Scientist: The surface this antibody Fv covers is a stretch of helices and loops, rich in charged residues, on a DUF982 domain-containing protein from an unclassified Rhizobium.

The target sequence is: MTWAWWTKPVTVEATRPGRRVMIISLARAEEYMSYEWPKAKNGAAFEAAELALQDARSGKLNPEQARDAFVAALEEAGIQMF

The starting design is: VH: QVQLQHSGGGLEQPGGSLRISCAASGFTFDEHASSWVRQAPGKGLQWVSTIGADGDTEHYADSVRGRFTVSRDTSKNMVYLQMNSLRVEDTALYYCVKHFLGNSFWGQGTLVTVSS VL: DIQMTQSPATLSVSPGETVTLSCRASQSINNHLAWYRHKAGQAPMILVSGASTRISGAPARFSGSGYGTEFTLTITSLQSEDFAVYYCLQRQPYPWTFGQGTKVEVK

This is the structural model for those sequences.
Amino acid sequence: MTWAWWTKPVTVEATRPGRRVMIISLARAEEYMSYEWPKAKNGAAFEAAELALQDARSGKLNPEQARDAFVAALEEAGIQMF
Amino acid sequence: QVQLQHSGGGLEQPGGSLRISCAASGFTFDEHASSWVRQAPGKGLQWVSTIGADGDTEHYADSVRGRFTVSRDTSKNMVYLQMNSLRVEDTALYYCVKHFLGNSFWGQGTLVTVSS
Amino acid sequence: DIQMTQSPATLSVSPGETVTLSCRASQSINNHLAWYRHKAGQAPMILVSGASTRISGAPARFSGSGYGTEFTLTITSLQSEDFAVYYCLQRQPYPWTFGQGTKVEVK
Repeated sequence: MTWAWWTKPVTVEATRPGRRVMIISLARAEEYMSYEWPKAKNGAAFEAAELALQDARSGKLNPEQARDAFVAALEEAGIQMF
Repeated sequence: QVQLQHSGGGLEQPGGSLRISCAASGFTFDEHASSWVRQAPGKGLQWVSTIGADGDTEHYADSVRGRFTVSRDTSKNMVYLQMNSLRVEDTALYYCVKHFLGNSFWGQGTLVTVSS
Repeated sequence: DIQMTQSPATLSVSPGETVTLSCRASQSINNHLAWYRHKAGQAPMILVSGASTRISGAPARFSGSGYGTEFTLTITSLQSEDFAVYYCLQRQPYPWTFGQGTKVEVK
């Protein structure tokens, strides 16, 4: 089913230098935002992404729209994507 | 059904070391964050450490930073807390906590006692 | 570090009553607050995450609300298992910090 996976992964730099985290699912994005987020969790795009991921998991939102919200949160926080 | 099994507690002297561990069962081999939380006698809950799903993102309470190290072994579904340079104030019941989509699953805890 | 202050420290009530517990953060934590019930001799149980999302398996009588610095947990029709210590936990920035707890005891 399309609910768990995105067609294009989002890859970010890991806490450990030289390693990357590939984020390809709603669940992995929620985990990353909750426990691995390297910046403050207080931006408007951060909050919108949290809601979008929850809505996508419950079927209220298209997973690709949740991906767009997640990318916006990364951009807001200045987190490098690859 | 999620179950968390603690091991490694006991009595140690100030300045000593101890490793405590927590085995999870009833999970698939999923990558999820884990935490250690402790409760000293007569006190409330205190967060100690979290390790992220990546196995690399580690955070520590100020009182233990530089002395404690959290780690995991995903092949054994184990989380560890290496406690070095122990102090009397580290005496507590230590809980392992496994996080899953907003939920948290707690073990029953293991007692660590630090006294001379 | 964010200090979490719970009130009251102790609450003496009868079964079946409705109670409200308070938790205040020293600075905004948006909605990144969880509530726990800790009964003597048992592991803590999460009741609410994200300030207002009741966790699967938590009884429906528990509800959370709040945003920013002020948060509440409401327990309607208090049951015997609800006589316990309740903790709030902020999880916005590391280090995560618990409040000092509210003890709910039988009157």

Colleague: All structures and outcomes here are computed predictions about the interface, not measurements. Numbering is sequential along each chain. HC and LC mark the antibody's heavy and light chains, and unmarked residues belong to the target. Initially, HC loops meet Glu31, Tyr35, Glu36, Arg16 and Arg19, while LC reaches Lys41, Asn42, Glu47 and Glu50.

Scientist: What does HC D54N do in CDR-H2?

Colleague: Predicted affinity is lower. HC Asp54 lies against the like-charged Glu36, whereas the neutral asparagine hydrogen-bonds to it and touches Val21. That looks helpful, so the contacts don't explain the loss.

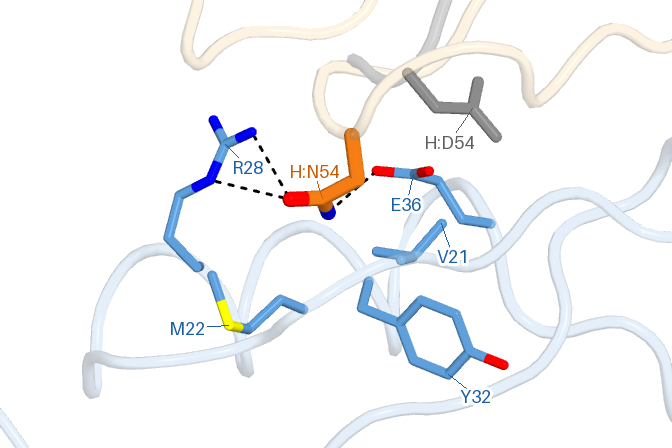
HC D54N near Val21, Arg28 and Glu36, with the old side chain gray, the new one orange and target residues blue. Only one of the repeated predictions is pictured each time, with dashes for its possible hydrogen bonds; some don't hold up in repeat predictions, and the text doesn't count them.

Scientist: And HC A33Y in CDR-H1, with HC D54R?

Colleague: The calculation strongly disfavors the pair. HC Ala33 normally rests against Tyr35, its backbone bonded to Glu31, but this candidate has no reliable placement. Tyrosine may crowd that spot, or arginine may be repelled by nearby target arginines.

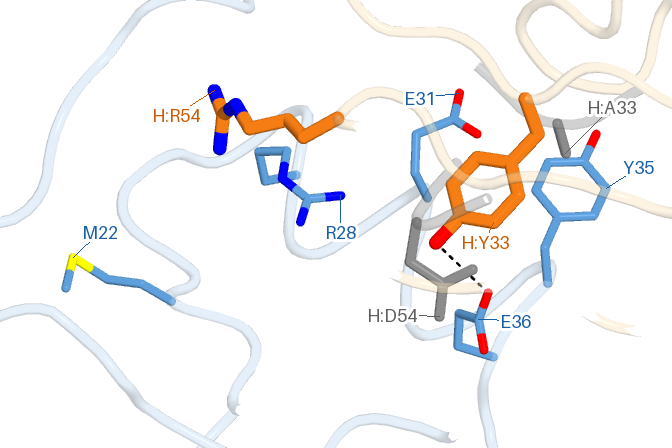
HC A33Y and D54R with Arg28, Glu31, Tyr35 and Glu36.

Scientist: What about LC N30S in CDR-L1 and LC R91S in CDR-L3?

Colleague: Predicted binding is greatly reduced. LC Asn30 touches Asn42 and hydrogen-bonds to Glu47, while the shorter serine only grazes Lys41 and Asn42. LC Ser91 keeps the backbone bond to Lys41. The lost reach at LC 30 is a plausible cause, though removing the arginine could also matter.

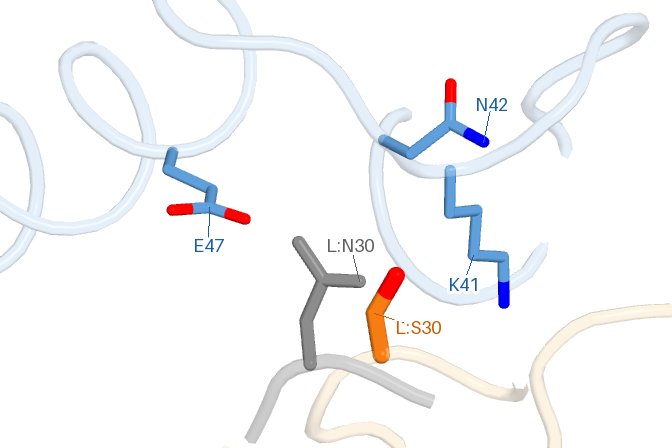
LC N30S with Lys41, Asn42 and Glu47.

Scientist: How does HC G55F in CDR-H2 fare with LC Q92N in CDR-L3?

Colleague: This candidate is predicted to bind more tightly, and becomes the running best. HC Gly55 has no lasting contact, but phenylalanine settles among Val12, Val21, Ile23, Tyr32 and Glu36, a largely hydrophobic patch suited to its ring. Its backbone bonds to Thr15 and Glu36, and HC Asp54 trades Glu36 for a salt bridge with Arg28. LC Asn92 holds Lys41 as glutamine does. The visible change is in HC, but the mutations arrive together.

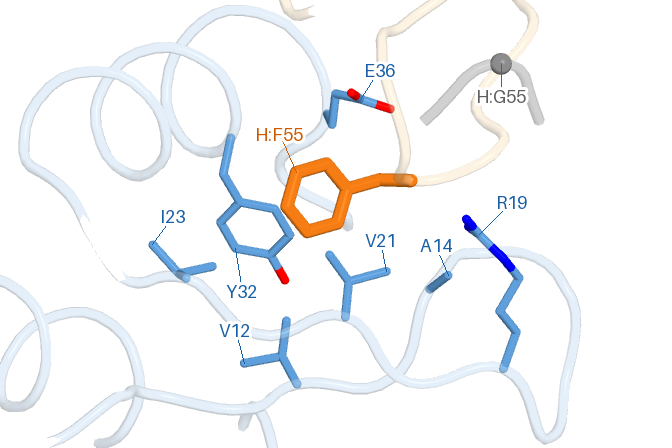
HC G55F with Val12, Val21, Ile23, Tyr32 and Glu36, the old binder overlaid on the new pose.

Scientist: What if that ring gains a hydroxyl, with HC F55Y?

Colleague: Predicted affinity is much lower. Tyrosine leaves the patch and merely brushes Arg16 and Arg19, and HC Asp54 loses its backbone bond to Arg19. The hydroxyl may be too polar or bulky to bury there.

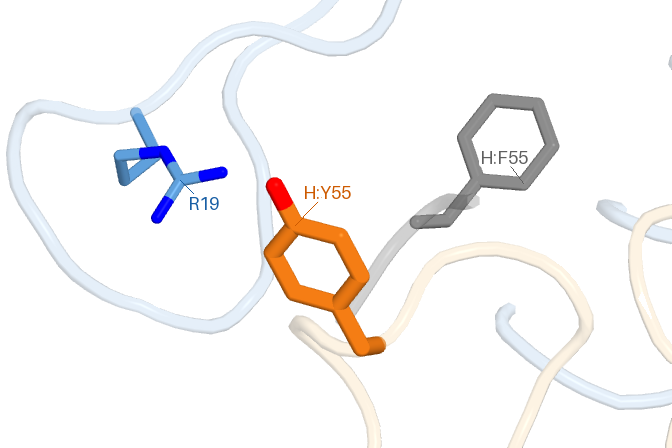
HC F55Y beside Arg19, the old binder overlaid on the new pose.

Scientist: And HC L101K in CDR-H3, plus LC N92L?

Colleague: The calculation disfavors them by a wide margin. HC Leu101 lies against Glu30 and Arg57, with a backbone bond to Tyr35, while lysine contacts Trp3 instead, perhaps repelled by Arg57. LC Leu92 stays on Lys41, but HC Asp56 loses close contact with Arg16 and Arg19, and LC Asn30 its bond to Glu47.

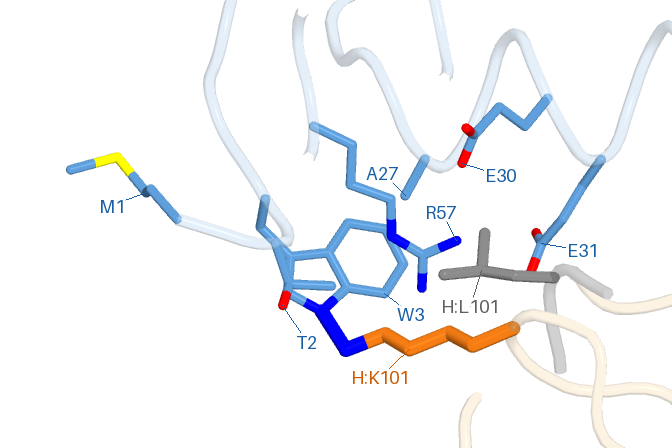
HC L101K with Trp3, Glu30 and Arg57.

Scientist: What comes of LC N31H in CDR-L1?

Colleague: Predicted binding is improved, so this mutation joins the running best. Asparagine hardly reaches Glu50, whereas histidine hydrogen-bonds to it and leans against Glu47. A larger hydrogen-bond donor seems to suit these glutamates, a helical turn apart.

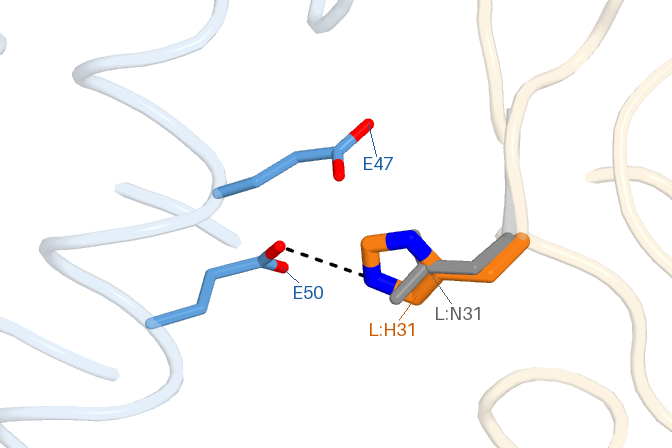
LC N31H with Glu47 and Glu50.

Scientist: How about HC E31K in CDR-H1 with HC G52E in CDR-H2?

Colleague: They are heavily disfavored by the calculation. Beforehand, HC Glu31 makes a backbone bond to Arg28, and HC Gly52 skims Glu36. Afterward, the binding arrangement is uncertain. Each mutation could put like charges together, so either might be responsible.

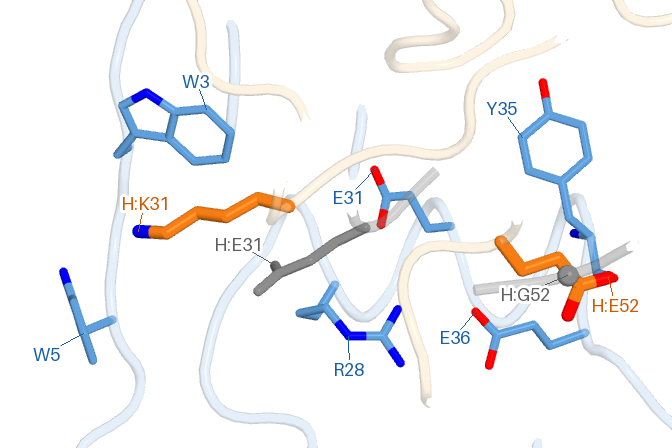
HC G52E and E31K with Arg28, Glu31, Tyr35 and Glu36.

Scientist: And LC N30E with LC H31L, both in CDR-L1?

Colleague: Predicted affinity falls sharply, and again no dependable pose emerges. The original side chains hydrogen-bond to Glu47 and Glu50. Glutamate would probably repel this acidic face, and leucine's side chain cannot donate a bond.

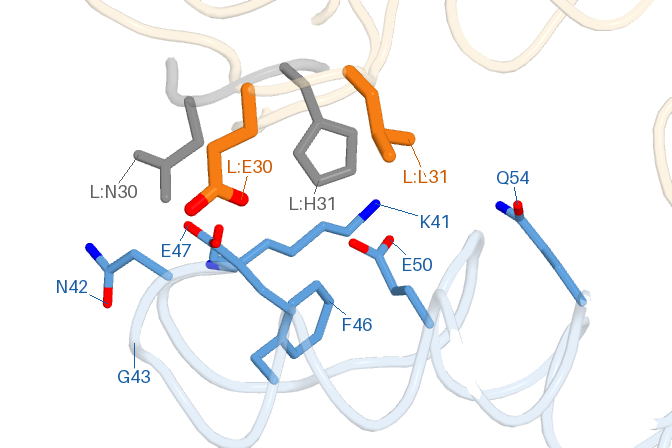
LC N30E and H31L with Asn42, Glu47 and Glu50.

Scientist: What happens on reverting HC F55G and LC N92Q?

Colleague: Predicted binding is essentially unchanged, and the running best stays. The ring's contacts vanish, HC Asp54 returns from Arg28 to Glu36, and LC Gln92 still bonds to the Lys41 backbone. HC Ala33 regains its backbone bond to Glu31, which may compensate. With LC His31 present, the earlier pair appears dispensable.

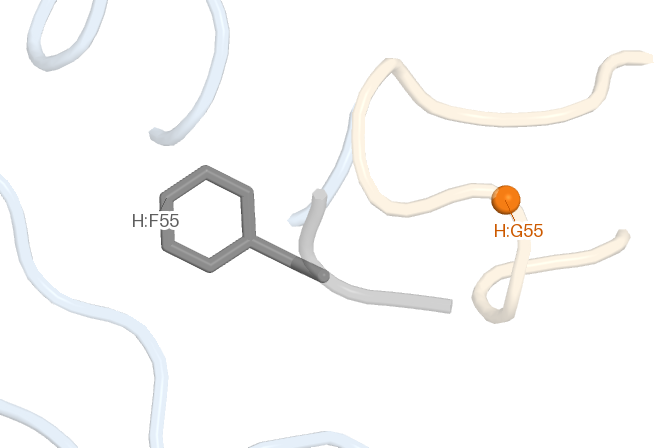
HC F55G, the old binder overlaid on the new pose, with no target residue close enough to draw.

Scientist: And HC F55G with HC S104D in CDR-H3?

Colleague: Predicted affinity again stays about level, so neither is kept. HC 104 makes no persistent contact as serine or aspartate. The hydrophobic patch is vacated, while HC Ala33 and HC Ala53 engage Glu31. Since glycine is tolerated here, tyrosine's earlier penalty probably reflects more than lost packing.

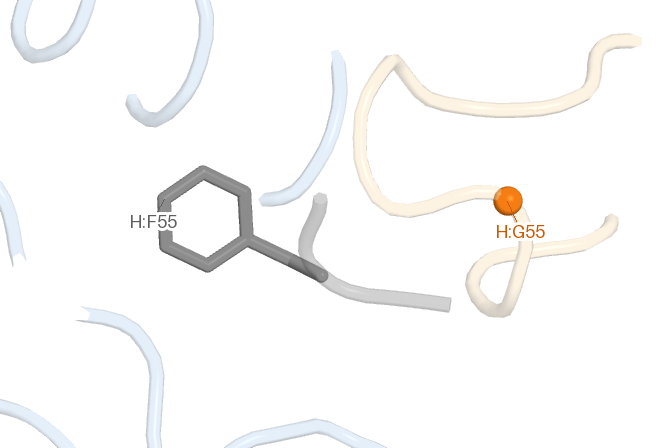
HC F55G, the old binder overlaid on the new pose, with no target residue near enough to show.

Scientist: What of HC T57N in CDR-H2 and LC H32Y in CDR-L1?

Colleague: The candidate is predicted to bind far more weakly. HC Asn57 keeps threonine's bond to Glu36 and adds Thr15. LC Tyr32 gains Phe46 and Glu50 but drops histidine's bond to the Lys41 backbone. Meanwhile, HC Phe55 loses Val12 and its backbone pairing with Thr15, so the new contacts may come at their neighbors' expense.

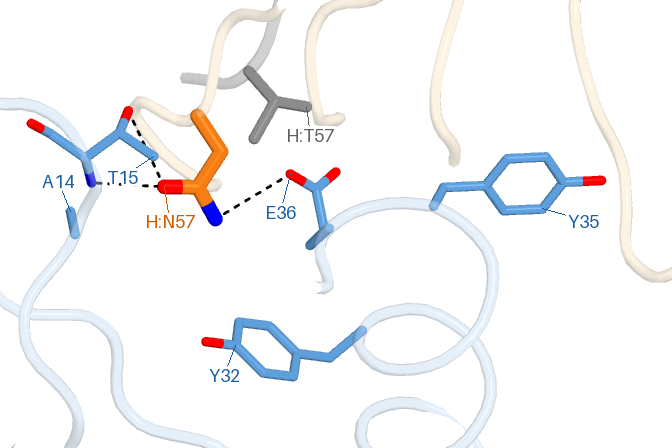
HC T57N with Thr15, Tyr35 and Glu36.

Scientist: Does HC D54E change anything?

Colleague: Predicted binding is about the same, and aspartate stays. Glutamate preserves the Arg28 salt bridge and the backbone bond to Arg19, and also touches Val21. Either acid seems to fit.

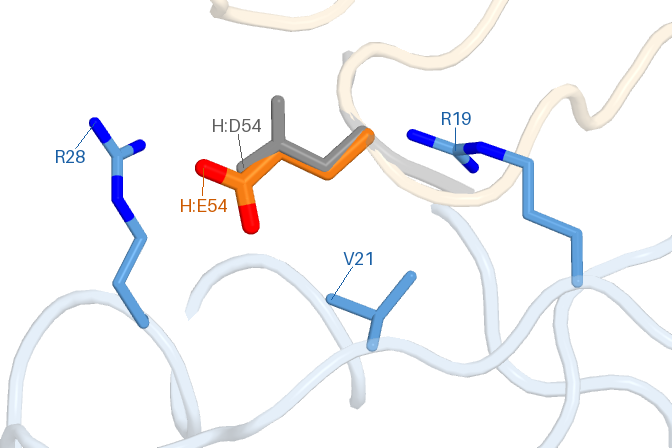
HC D54E with Arg19, Val21 and Arg28.

Scientist: And HC T57S with LC R91K?

Colleague: Predicted binding is reduced. HC Ser57 still bonds to Glu36 but lacks threonine's close packing there, and HC Phe55 loses its backbone bond to Glu36. LC Lys91 retains the backbone bond to Lys41. The missing methyl may matter, though the LC mutation could contribute.

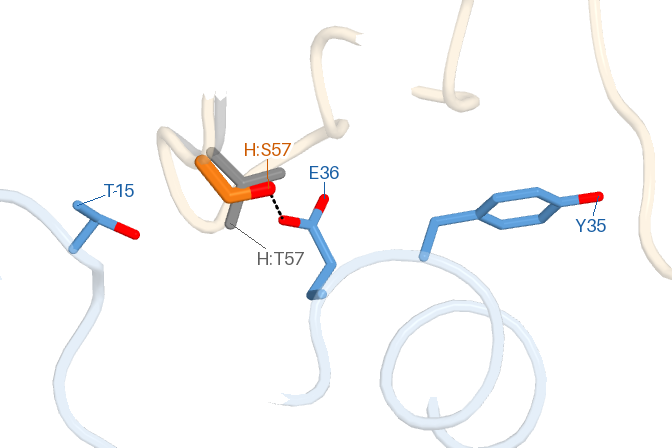
HC T57S with Thr15, Tyr35 and Glu36.

Scientist: What about HC L101K paired with LC H32R?

Colleague: Predicted affinity is far lower. HC Lys101 loses leucine's packing and sits near the like-charged Arg57. LC Arg32 forms a salt bridge with Glu50 but gives up the Lys41 backbone bond. Both candidates with this lysine fare badly, although neither isolates it.

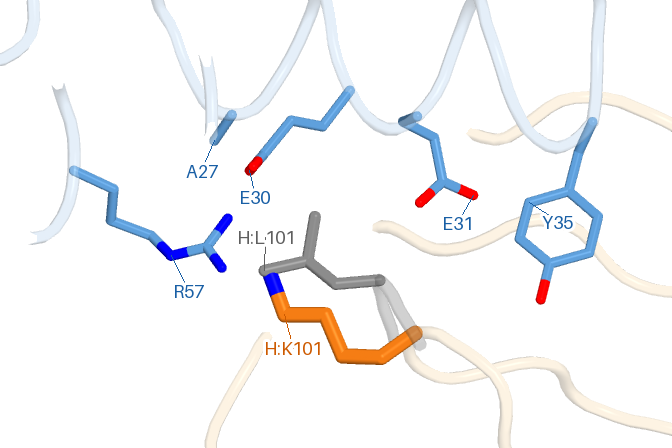
HC L101K with Glu30, Glu31, Tyr35 and Arg57.

Scientist: How do HC H99W in CDR-H3 and LC P93I in CDR-L3 fare?

Colleague: The calculation favors them, and both enter the running best. Tryptophan lies against Tyr35 as histidine does, but offers a broader ring. LC Pro93 has no stable contact, while isoleucine meets Lys39 and Ala40. LC Ser28 also gains a backbone bond to Asn42. Added nonpolar contact may explain the gain, but the credit can't be divided.

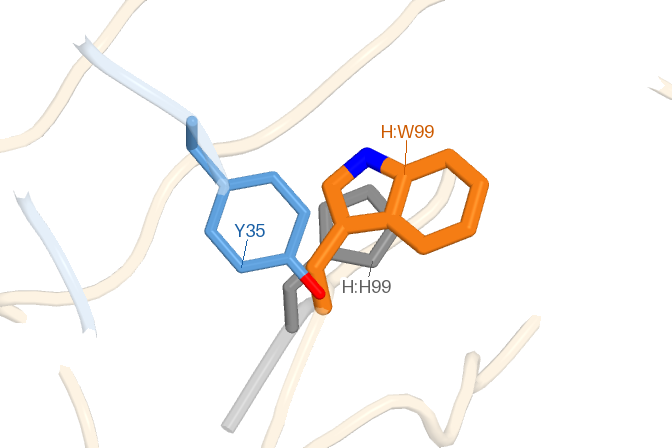
HC H99W with Tyr35.

Scientist: And LC S28L in CDR-L1?

Colleague: Predicted affinity scarcely moves, so serine stays. Both residues bond to Asn42 through their backbone, which probably makes the side chain unimportant.

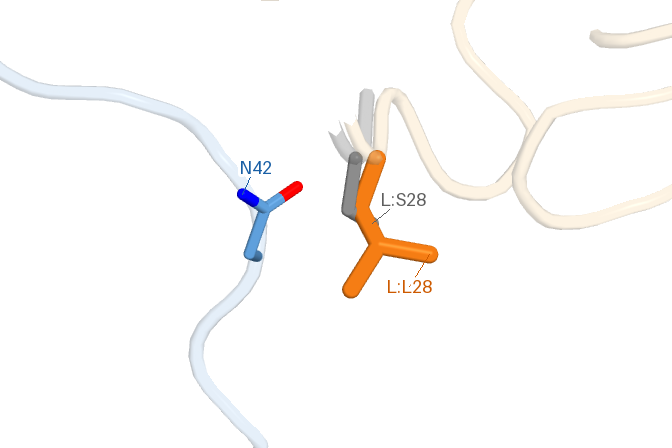
LC S28L with Asn42.

Scientist: Which design comes out best overall?

Colleague: The one carrying HC G55F and H99W with LC N31H, Q92N and P93I. Its modelled interface is confident, and it is predicted to bind much more tightly than the start.

Its sequence is: VH: QVQLQHSGGGLEQPGGSLRISCAASGFTFDEHASSWVRQAPGKGLQWVSTIGADFDTEHYADSVRGRFTVSRDTSKNMVYLQMNSLRVEDTALYYCVKWFLGNSFWGQGTLVTVSS VL: DIQMTQSPATLSVSPGETVTLSCRASQSINHHLAWYRHKAGQAPMILVSGASTRISGAPARFSGSGYGTEFTLTITSLQSEDFAVYYCLQRNIYPWTFGQGTKVEVK

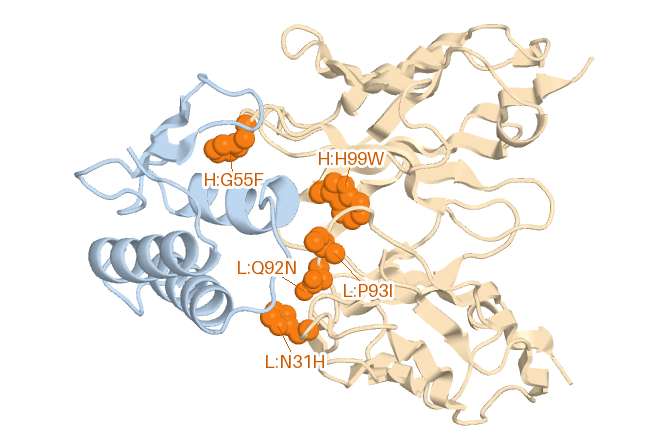
The final complex, with the target pale blue, the binder pale orange and side chains that differ from the start as orange spheres.

Scientist: So what does this target want from a binder?

Colleague: The predictions favor hydrogen-bond donors facing Glu47 and Glu50, namely LC Asn30, LC His31 and the framework's LC Tyr67. LC His31 is the one gain traced to a single mutation. Around Lys41, they favor LC His32 and the CDR-L3 backbone bonds, with LC Ile93 against Lys39 and Ala40. Tyr35 takes aromatic partners, HC Trp99 and LC Trp96, beside a small HC Ala33.

In CDR-H2, they favor acids at HC 54 and 56 for Arg16, Arg19 and Arg28, and HC Thr57 on Glu36. Phenylalanine at HC 55 fills the hydrophobic patch, though glycine can do about as well.

Avoid tyrosine at HC 55. On the weaker evidence of paired mutations, also avoid lysine at HC 101, bulky replacements at HC 33 or LC 32, losing the donors at LC 30 and 31, and placing acids against the target's glutamates.